The target is a RelE/ParE family toxin from a type II toxin-antitoxin system: MTYKVILSTEVSQAIDSIHGYITTVLLSPQSAKNTVARILDGLKSLETFPEAGFDADEKIGLKINSKYPTRGKIIGQYILLYFIDQAQKTVFLSHLFHTKSDYVTLLQSKNNKNSKSSF

The starting design is a 70-residue minibinder: MTKFEAGRELAKEFAKKDGKEELIDEYYKVVDEFIEEYKKMGASDEEGTEEEIRKVARSFYLQFKLSRAN

Folding the sequences together gives this model.
Amino acid sequence: MTYKVILSTEVSQAIDSIHGYITTVLLSPQSAKNTVARILDGLKSLETFPEAGFDADEKIGLKINSKYPTRGKIIGQYILLYFIDQAQKTVFLSHLFHTKSDYVTLLQSKNNKNSKSSF
Amino acid sequence: MTKFEAGRELAKEFAKKDGKEELIDEYYKVVDEFIEEYKKMGASDEEGTEEEIRKVARSFYLQFKLSRAN
Repeated sequence: MTYKVILSTEVSQAIDSIHGYITTVLLSPQSAKNTVARILDGLKSLETFPEAGFDADEKIGLKINSKYPTRGKIIGQYILLYFIDQAQKTVFLSHLFHTKSDYVTLLQSKNNKNSKSSF
Repeated sequence: MTKFEAGRELAKEFAKKDGKEELIDEYYKVVDEFIEEYKKMGASDEEGTEEEIRKVARSFYLQFKLSRAN
């Protein structure tokens, strides 16, 4: 049994920003490609192991989505936040942040401006 | 053209530049399913600005790449 994995525009933009930073600031286009491929592999694994992540609601201290508990998964230097819809067999990817960023503050800012992103 | 339609066509050009032109039929299947999931979640599909169309196109192309990752 496999789940569908659906990127939000938020996660897609985060991946593009990661690629752009590594390419243009770090001047490392091959590393940018490798990093994106590793991220996509980590996202793809949720098709088979949607519950492999951890409970992120308590660590974040706020509720990102009123319908779903927030799951977290570490992929390299990044943390993915996502939701599982068991009835639809679907994983919705919510956010992707660098693990060293202040993503709790960033989430509060995004939540105030747009309580639902592309979902 | 709606923003999802325009984004789908723009993202097809990304696939061609990456040498994936032989996969265009699969690309449309994947992206059209993705668009339907977005609409189920309440996304509206009106005309978009150039910036909105580019953002959507990047999402569609990344979704296609994700469908092919292993």

The site comprises a target strand and the loop after it (Lys4 to Ser8), two helical stretches (Thr9 to Asp16 and Leu40 to Lys44), and Phe92 on another strand. The binder meets this surface with its second and third helices. All structures and outcomes described here are computed predictions, and none has been measured. Each variant makes one change to the incumbent, the best design so far, and is compared with it.

L62F, in binder helix 3, is predicted to be tolerated. Leu62 rests against target Ser12 and Ile15, and the larger phenylalanine also reaches Leu7 and Asp16. Elsewhere, binder Tyr38 gains contact with target Ile6, while binder Ser67 loses a backbone hydrogen bond to target Lys44. The added bulk brings no net benefit, and leucine stays.

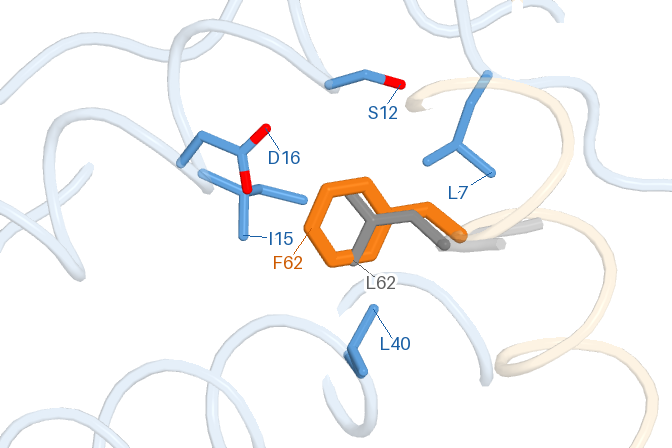
L62F is shown with the old side chain in gray, the new one in orange, and target Leu7, Ser12, Ile15, Asp16 and Leu40 in blue. The close-ups each come from a single predicted structure, whose polar contacts are dashed; the text goes by what most predictions agree on, which may be fewer bonds.

In helix 2, Y38F is predicted to be damaging. Tyr38 hydrogen-bonds to the target backbone at Leu7 and Thr9 and lies against Thr9. Phenylalanine lacks the hydroxyl for such bonds, which may matter in this incumbent, but the variant cannot be placed reliably on the target, so the cause is uncertain.

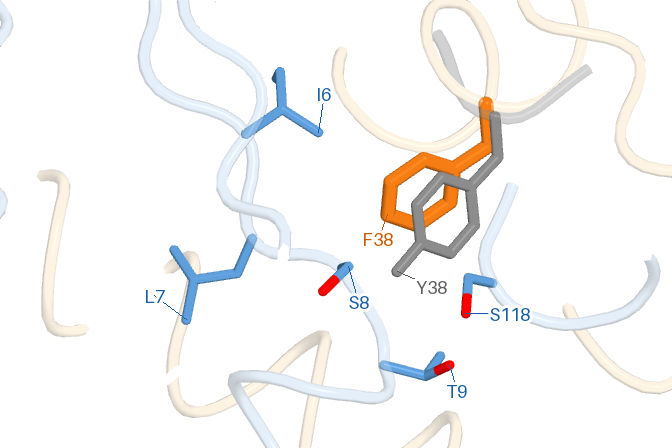
Y38F is shown beside target Ile6, Leu7, Ser8 and Thr9.

The prediction for K55H, in helix 3, is that it is damaging. Lys55 lies along target Gln13, a contact that the shorter, stiffer histidine may be unable to reproduce. No dependable arrangement of the complex emerges to confirm this, and lysine is kept.

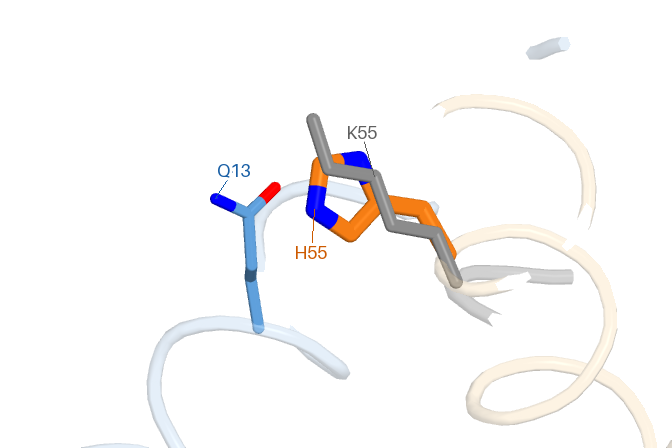
K55H is shown with target Gln13.

M41F, in helix 2, is predicted to be neutral. Met41 touches target Phe92 and Phe119, whereas the new ring touches Thr90 and Phe119, and binder Tyr38 picks up target Ile6. One hydrophobic side chain appears to substitute for another, leaving the incumbent in place.

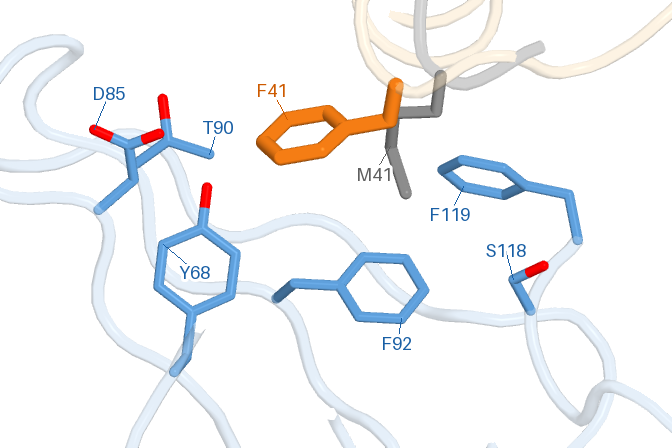
M41F is shown among target residues including Thr90, Phe92 and Phe119.

M41K is predicted to be tolerated as well. Lysine keeps the contact with target Phe92 and exchanges that with Phe119 for a hydrogen bond to target Tyr68 and a salt bridge with target Asp85. The position seems to border both nonpolar and polar surface, so either chemistry serves. Methionine is retained.

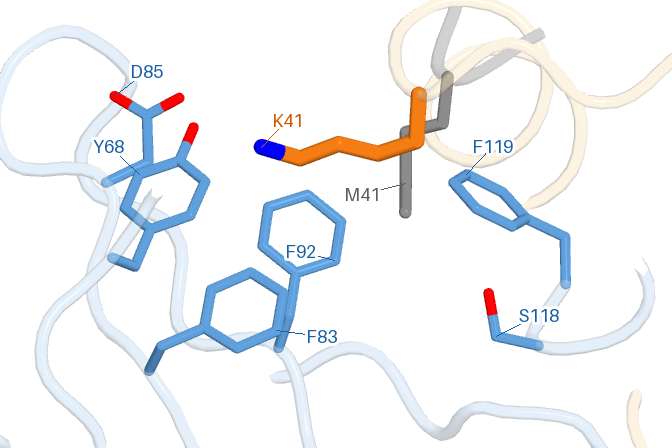
M41K is shown near target Tyr68, Asp85, Phe92 and Phe119.

S59L, in helix 3, is predicted to be strongly advantageous. Ser59 offers only a hydrogen bond to target Ser12, while leucine nestles against target Leu7, Ser8, Ser12 and Phe119. Binder Tyr38 also gains contact with target Ile6. Filling the space beside the target loop with a nonpolar group probably outweighs the lost hydrogen bond. This variant becomes the incumbent.

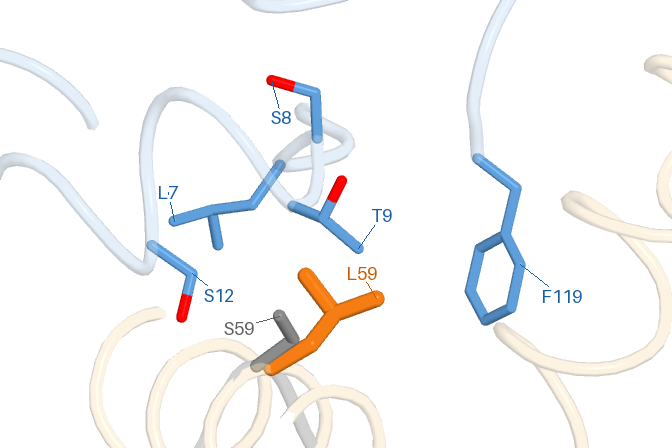
S59L is shown with target Leu7, Ser8, Thr9, Ser12 and Phe119.

On the neighboring residue, R58E is predicted to be severely damaging. Arg58 forms a salt bridge with target Asp16, and glutamate instead sets a negative charge beside that carboxylate. Repulsion is the likely cause, although binder Asn70 also loses its backbone hydrogen bond to target Asp41. New contacts from binder Tyr38 and Leu62 do not compensate.

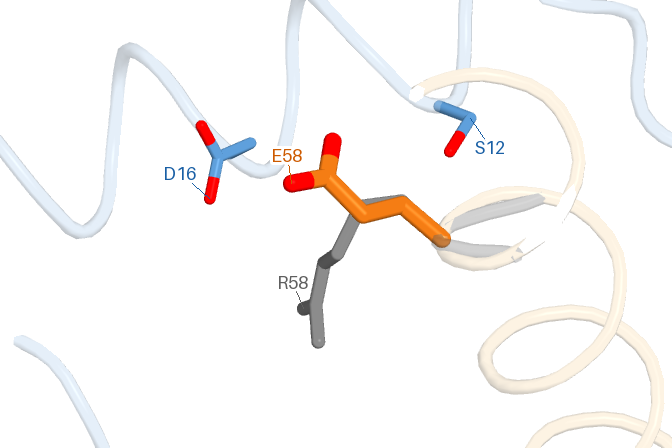
R58E is shown with target Ser12 and Asp16.

Y38E is predicted to be highly damaging. In this incumbent, Tyr38 leans on target Ile6 and Phe119, whereas glutamate only grazes them and Leu7. The salt bridge between binder Glu37 and target Lys4 also disappears. A carboxylate is costly to withdraw from water and presumably suits this nonpolar patch poorly.

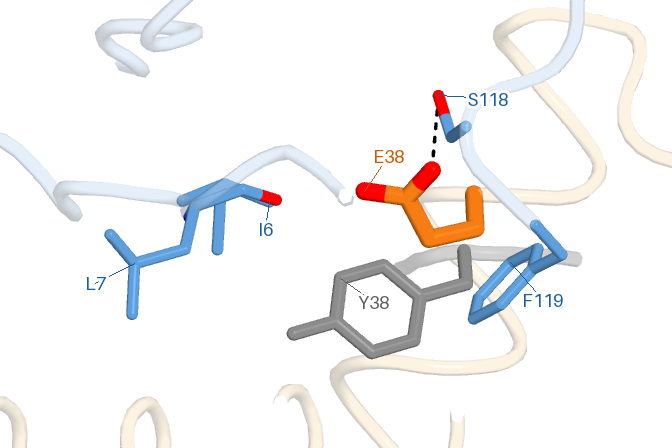
Y38E is shown beside target Ile6, Leu7 and Phe119.

A damaging effect is predicted for R58N. Asparagine hydrogen-bonds to the backbone of target Ser12 but gives up the salt bridge with Asp16. Binder Leu66 and Ala69 lose touch with target Leu40, and binder Asn70 loses its bond to target Asp41. The penalty is smaller than with glutamate, consistent with a preference for positive over neutral, and neutral over negative.

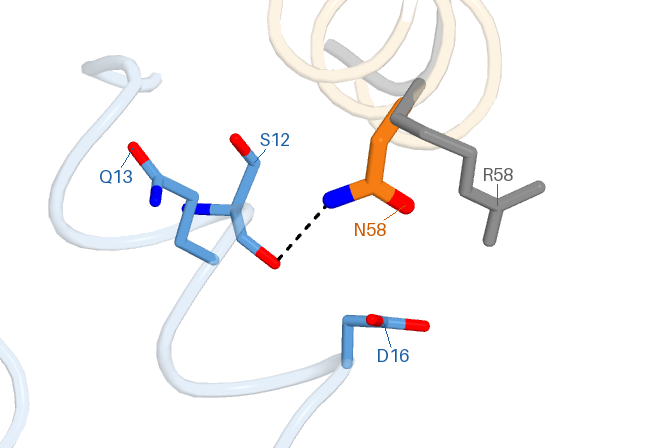
R58N is shown with target Ser12, Gln13 and Asp16.

Q63M, in helix 3, is predicted to be very damaging. The Gln63 amide hydrogen-bonds to the target backbone at Val5 and Leu7. Methionine sits against target Ile6 and Leu7 but cannot replace those bonds, and a new hydrogen bond from binder Tyr38 to target Leu7 does not rescue it. This stretch of backbone appears to need a polar partner that can both donate and accept.

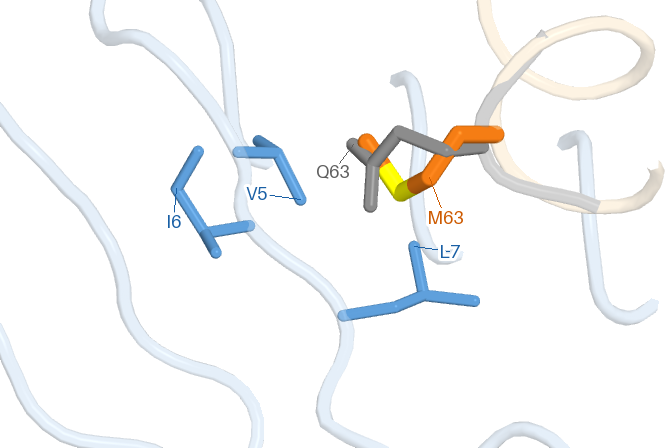
Q63M is shown alongside target Val5, Ile6 and Leu7.

For K55S, the predicted effect is severely damaging. Lys55 contacts target Gln13, and with serine the binder has no trustworthy placement. Together with the histidine result, this suggests that lysine's length or charge matters, though its modest contact does not explain so large a penalty.

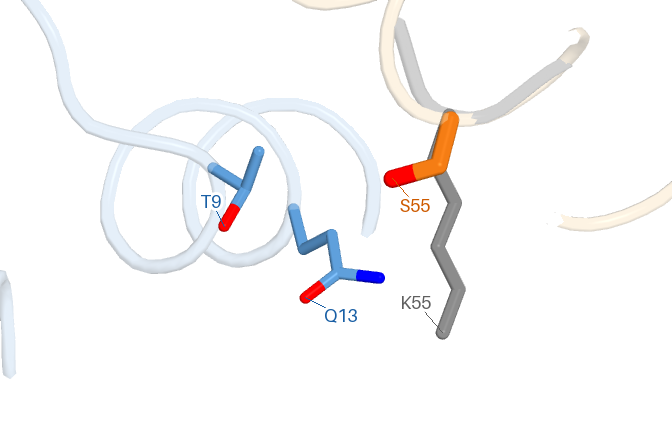
K55S is laid onto the earlier design's pose, with target Thr9 and Gln13.

Y38M is predicted to be tolerated. Where tyrosine rests on target Ile6 and Phe119, methionine merely brushes Phe119, and binder Ala43 and Lys55 lose their contacts with target Phe119 and Gln13, respectively. Because glutamate also makes little contact yet fares much worse, its charge looks the likelier problem. The incumbent keeps tyrosine.

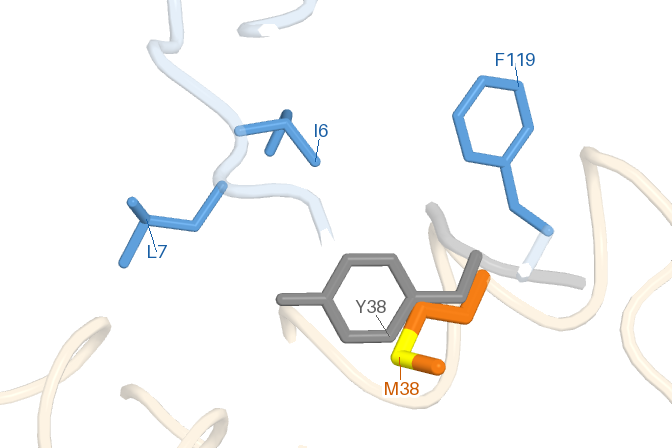
Y38M is shown with target Ile6, Leu7 and Phe119.

R68F, in helix 3, is predicted to be damaging. Neither side chain contacts the target consistently, and the only gain is between binder Phe34 and target Lys4. The contacts do not account for the result, and arginine stays.

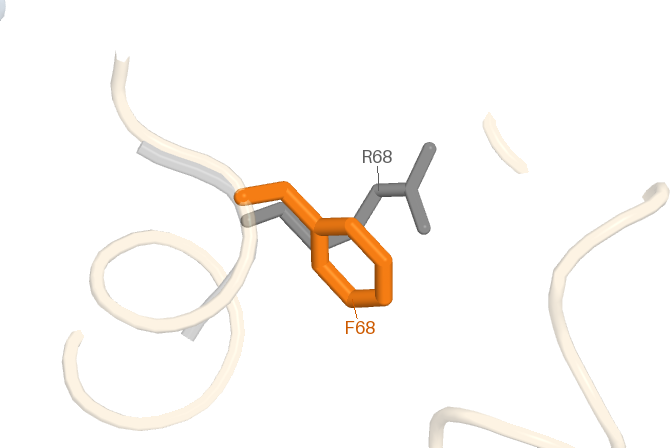
R68F is shown with no target residue near enough to draw.

With Y38W, the prediction is essentially unchanged. Tryptophan trades tyrosine's contacts with target Ile6 and Phe119 for a hydrogen bond to the Leu7 backbone and contact with Thr9. Binder Ala43, Lys55 and Leu66 part from target Phe119, Gln13 and Leu7, respectively. Gains and losses seem to cancel, and the change is not carried forward.

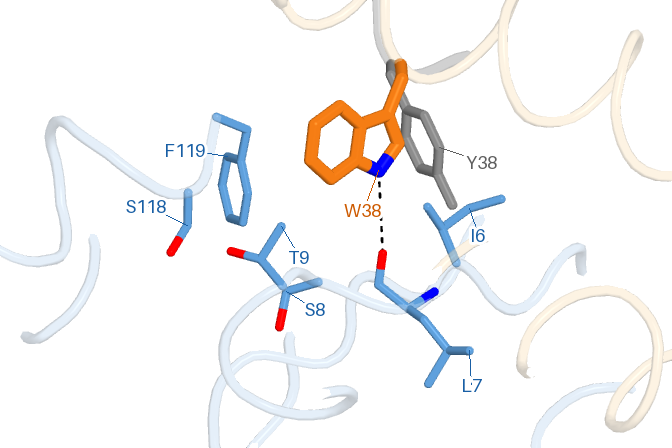
Y38W is shown near target Ile6, Leu7, Thr9 and Phe119.

E37P, in helix 2, is predicted to be advantageous. Glu37 touches target Lys4 and Ile6 and forms a salt bridge with Lys4, while proline keeps only the Ile6 contact. However, binder Phe34 now reaches target Lys4, and binder Tyr38 hydrogen-bonds to the backbone of target Leu7. Proline usually disturbs helices, but here it may adjust the local geometry to seat its neighbors better. The variant, carrying S59L and E37P, becomes the incumbent.

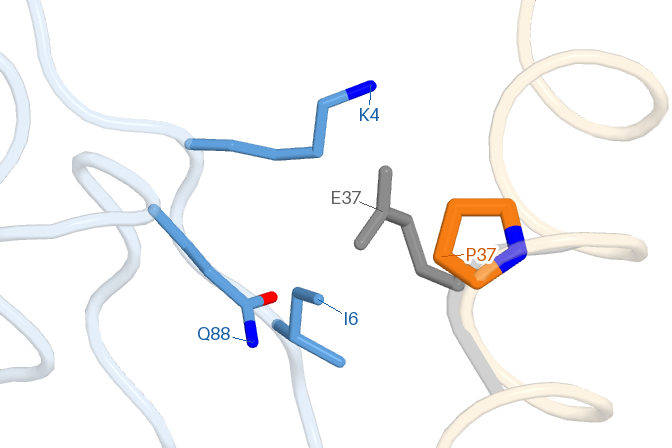
E37P is shown with target Lys4, Ile6 and Gln88.

In helix 3, L66R is predicted to be strongly damaging. Leu66 sits among target Val5, Leu40, Leu43 and Lys44, and the arginine variant yields no reliable complex. A long, positively charged side chain probably fits badly into a largely hydrophobic pocket bordered by a lysine.

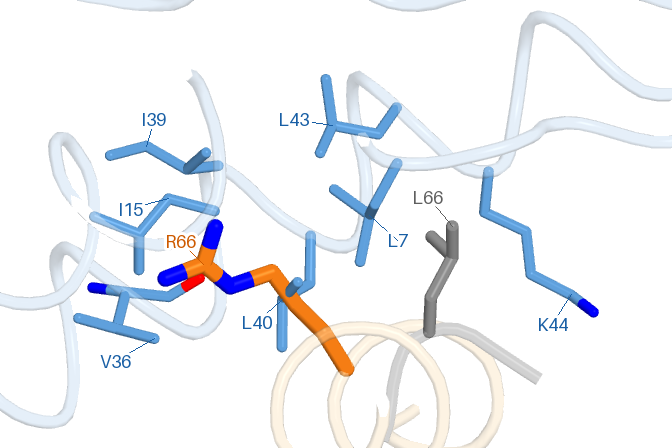
L66R is laid onto the earlier design's pose, with target residues including Leu7, Leu40, Leu43 and Lys44.

K65L, also in helix 3, is predicted to be advantageous and is carried forward. Lys65 lies against target Leu40, which leucine only skims, and binder Phe4, Tyr38 and Ala43 all lose contact with target Phe119. These contacts do not explain the gain. Leucine may favor the binder's helix or remove an unhelpful charge, but either reason is conjecture.

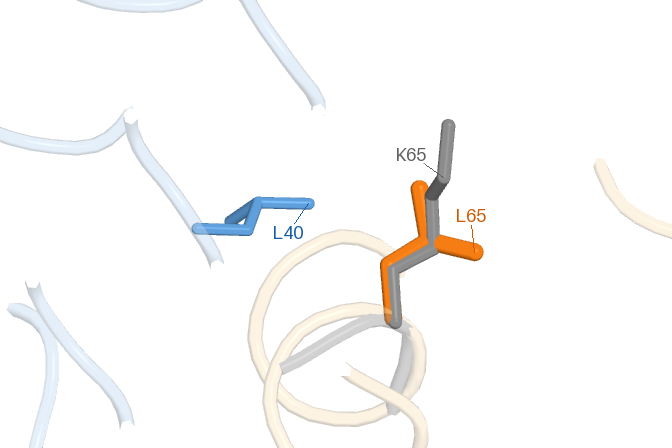
K65L is shown with target Leu40.

The best design overall combines E37P, S59L and K65L and is predicted to be far better than the start: MTKFEAGRELAKEFAKKDGKEELIDEYYKVVDEFIEPYKKMGASDEEGTEEEIRKVARLFYLQFLLSRAN

Its interface is modelled with confidence. Binder helix 2 covers target Lys4, Ile6 and Phe92, while helix 3 runs from target Asp16 past the Leu7 loop to Leu40 and Lys44. Binder Ser67 and Asn70 add backbone hydrogen bonds to target Lys44 and Asp41, respectively.

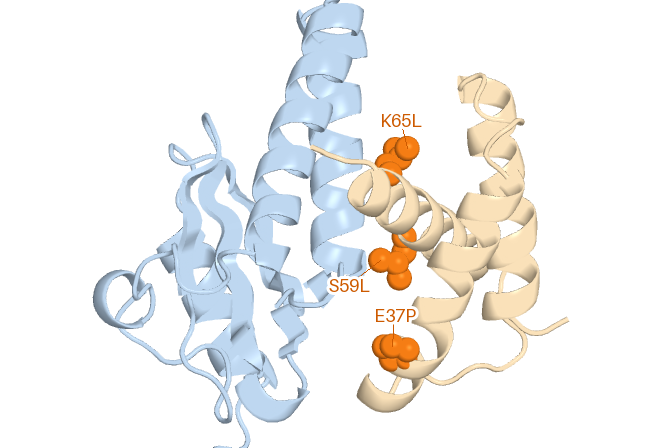
The final complex is shown with the target in pale blue, the binder in pale orange, and side chains that differ from the start as orange spheres.

Against this target, the predictions favor nonpolar packing combined with well-placed polar groups on binder helix 3. They favor leucine at position 59 against the target's Leu7 loop, leucine at 66 in the pocket by target Val5, Leu40 and Leu43, glutamine at 63 to pair with the target backbone, and arginine at 58 opposite target Asp16. Lysine at 55, arginine at 68, leucine at 65 and proline at 37 are also preferred, although direct contacts explain these choices poorly.

Other binder positions allow more latitude: 62 accepts leucine or phenylalanine, and 41 accepts methionine, phenylalanine or lysine. Position 38 accepts tyrosine, tryptophan or methionine with Leu59 present, while phenylalanine, tried only with Ser59, is disfavored. The predictions weigh most heavily against a negative charge at 38 or 58, arginine at 66, serine at 55, and loss of the hydrogen-bonding amide at 63.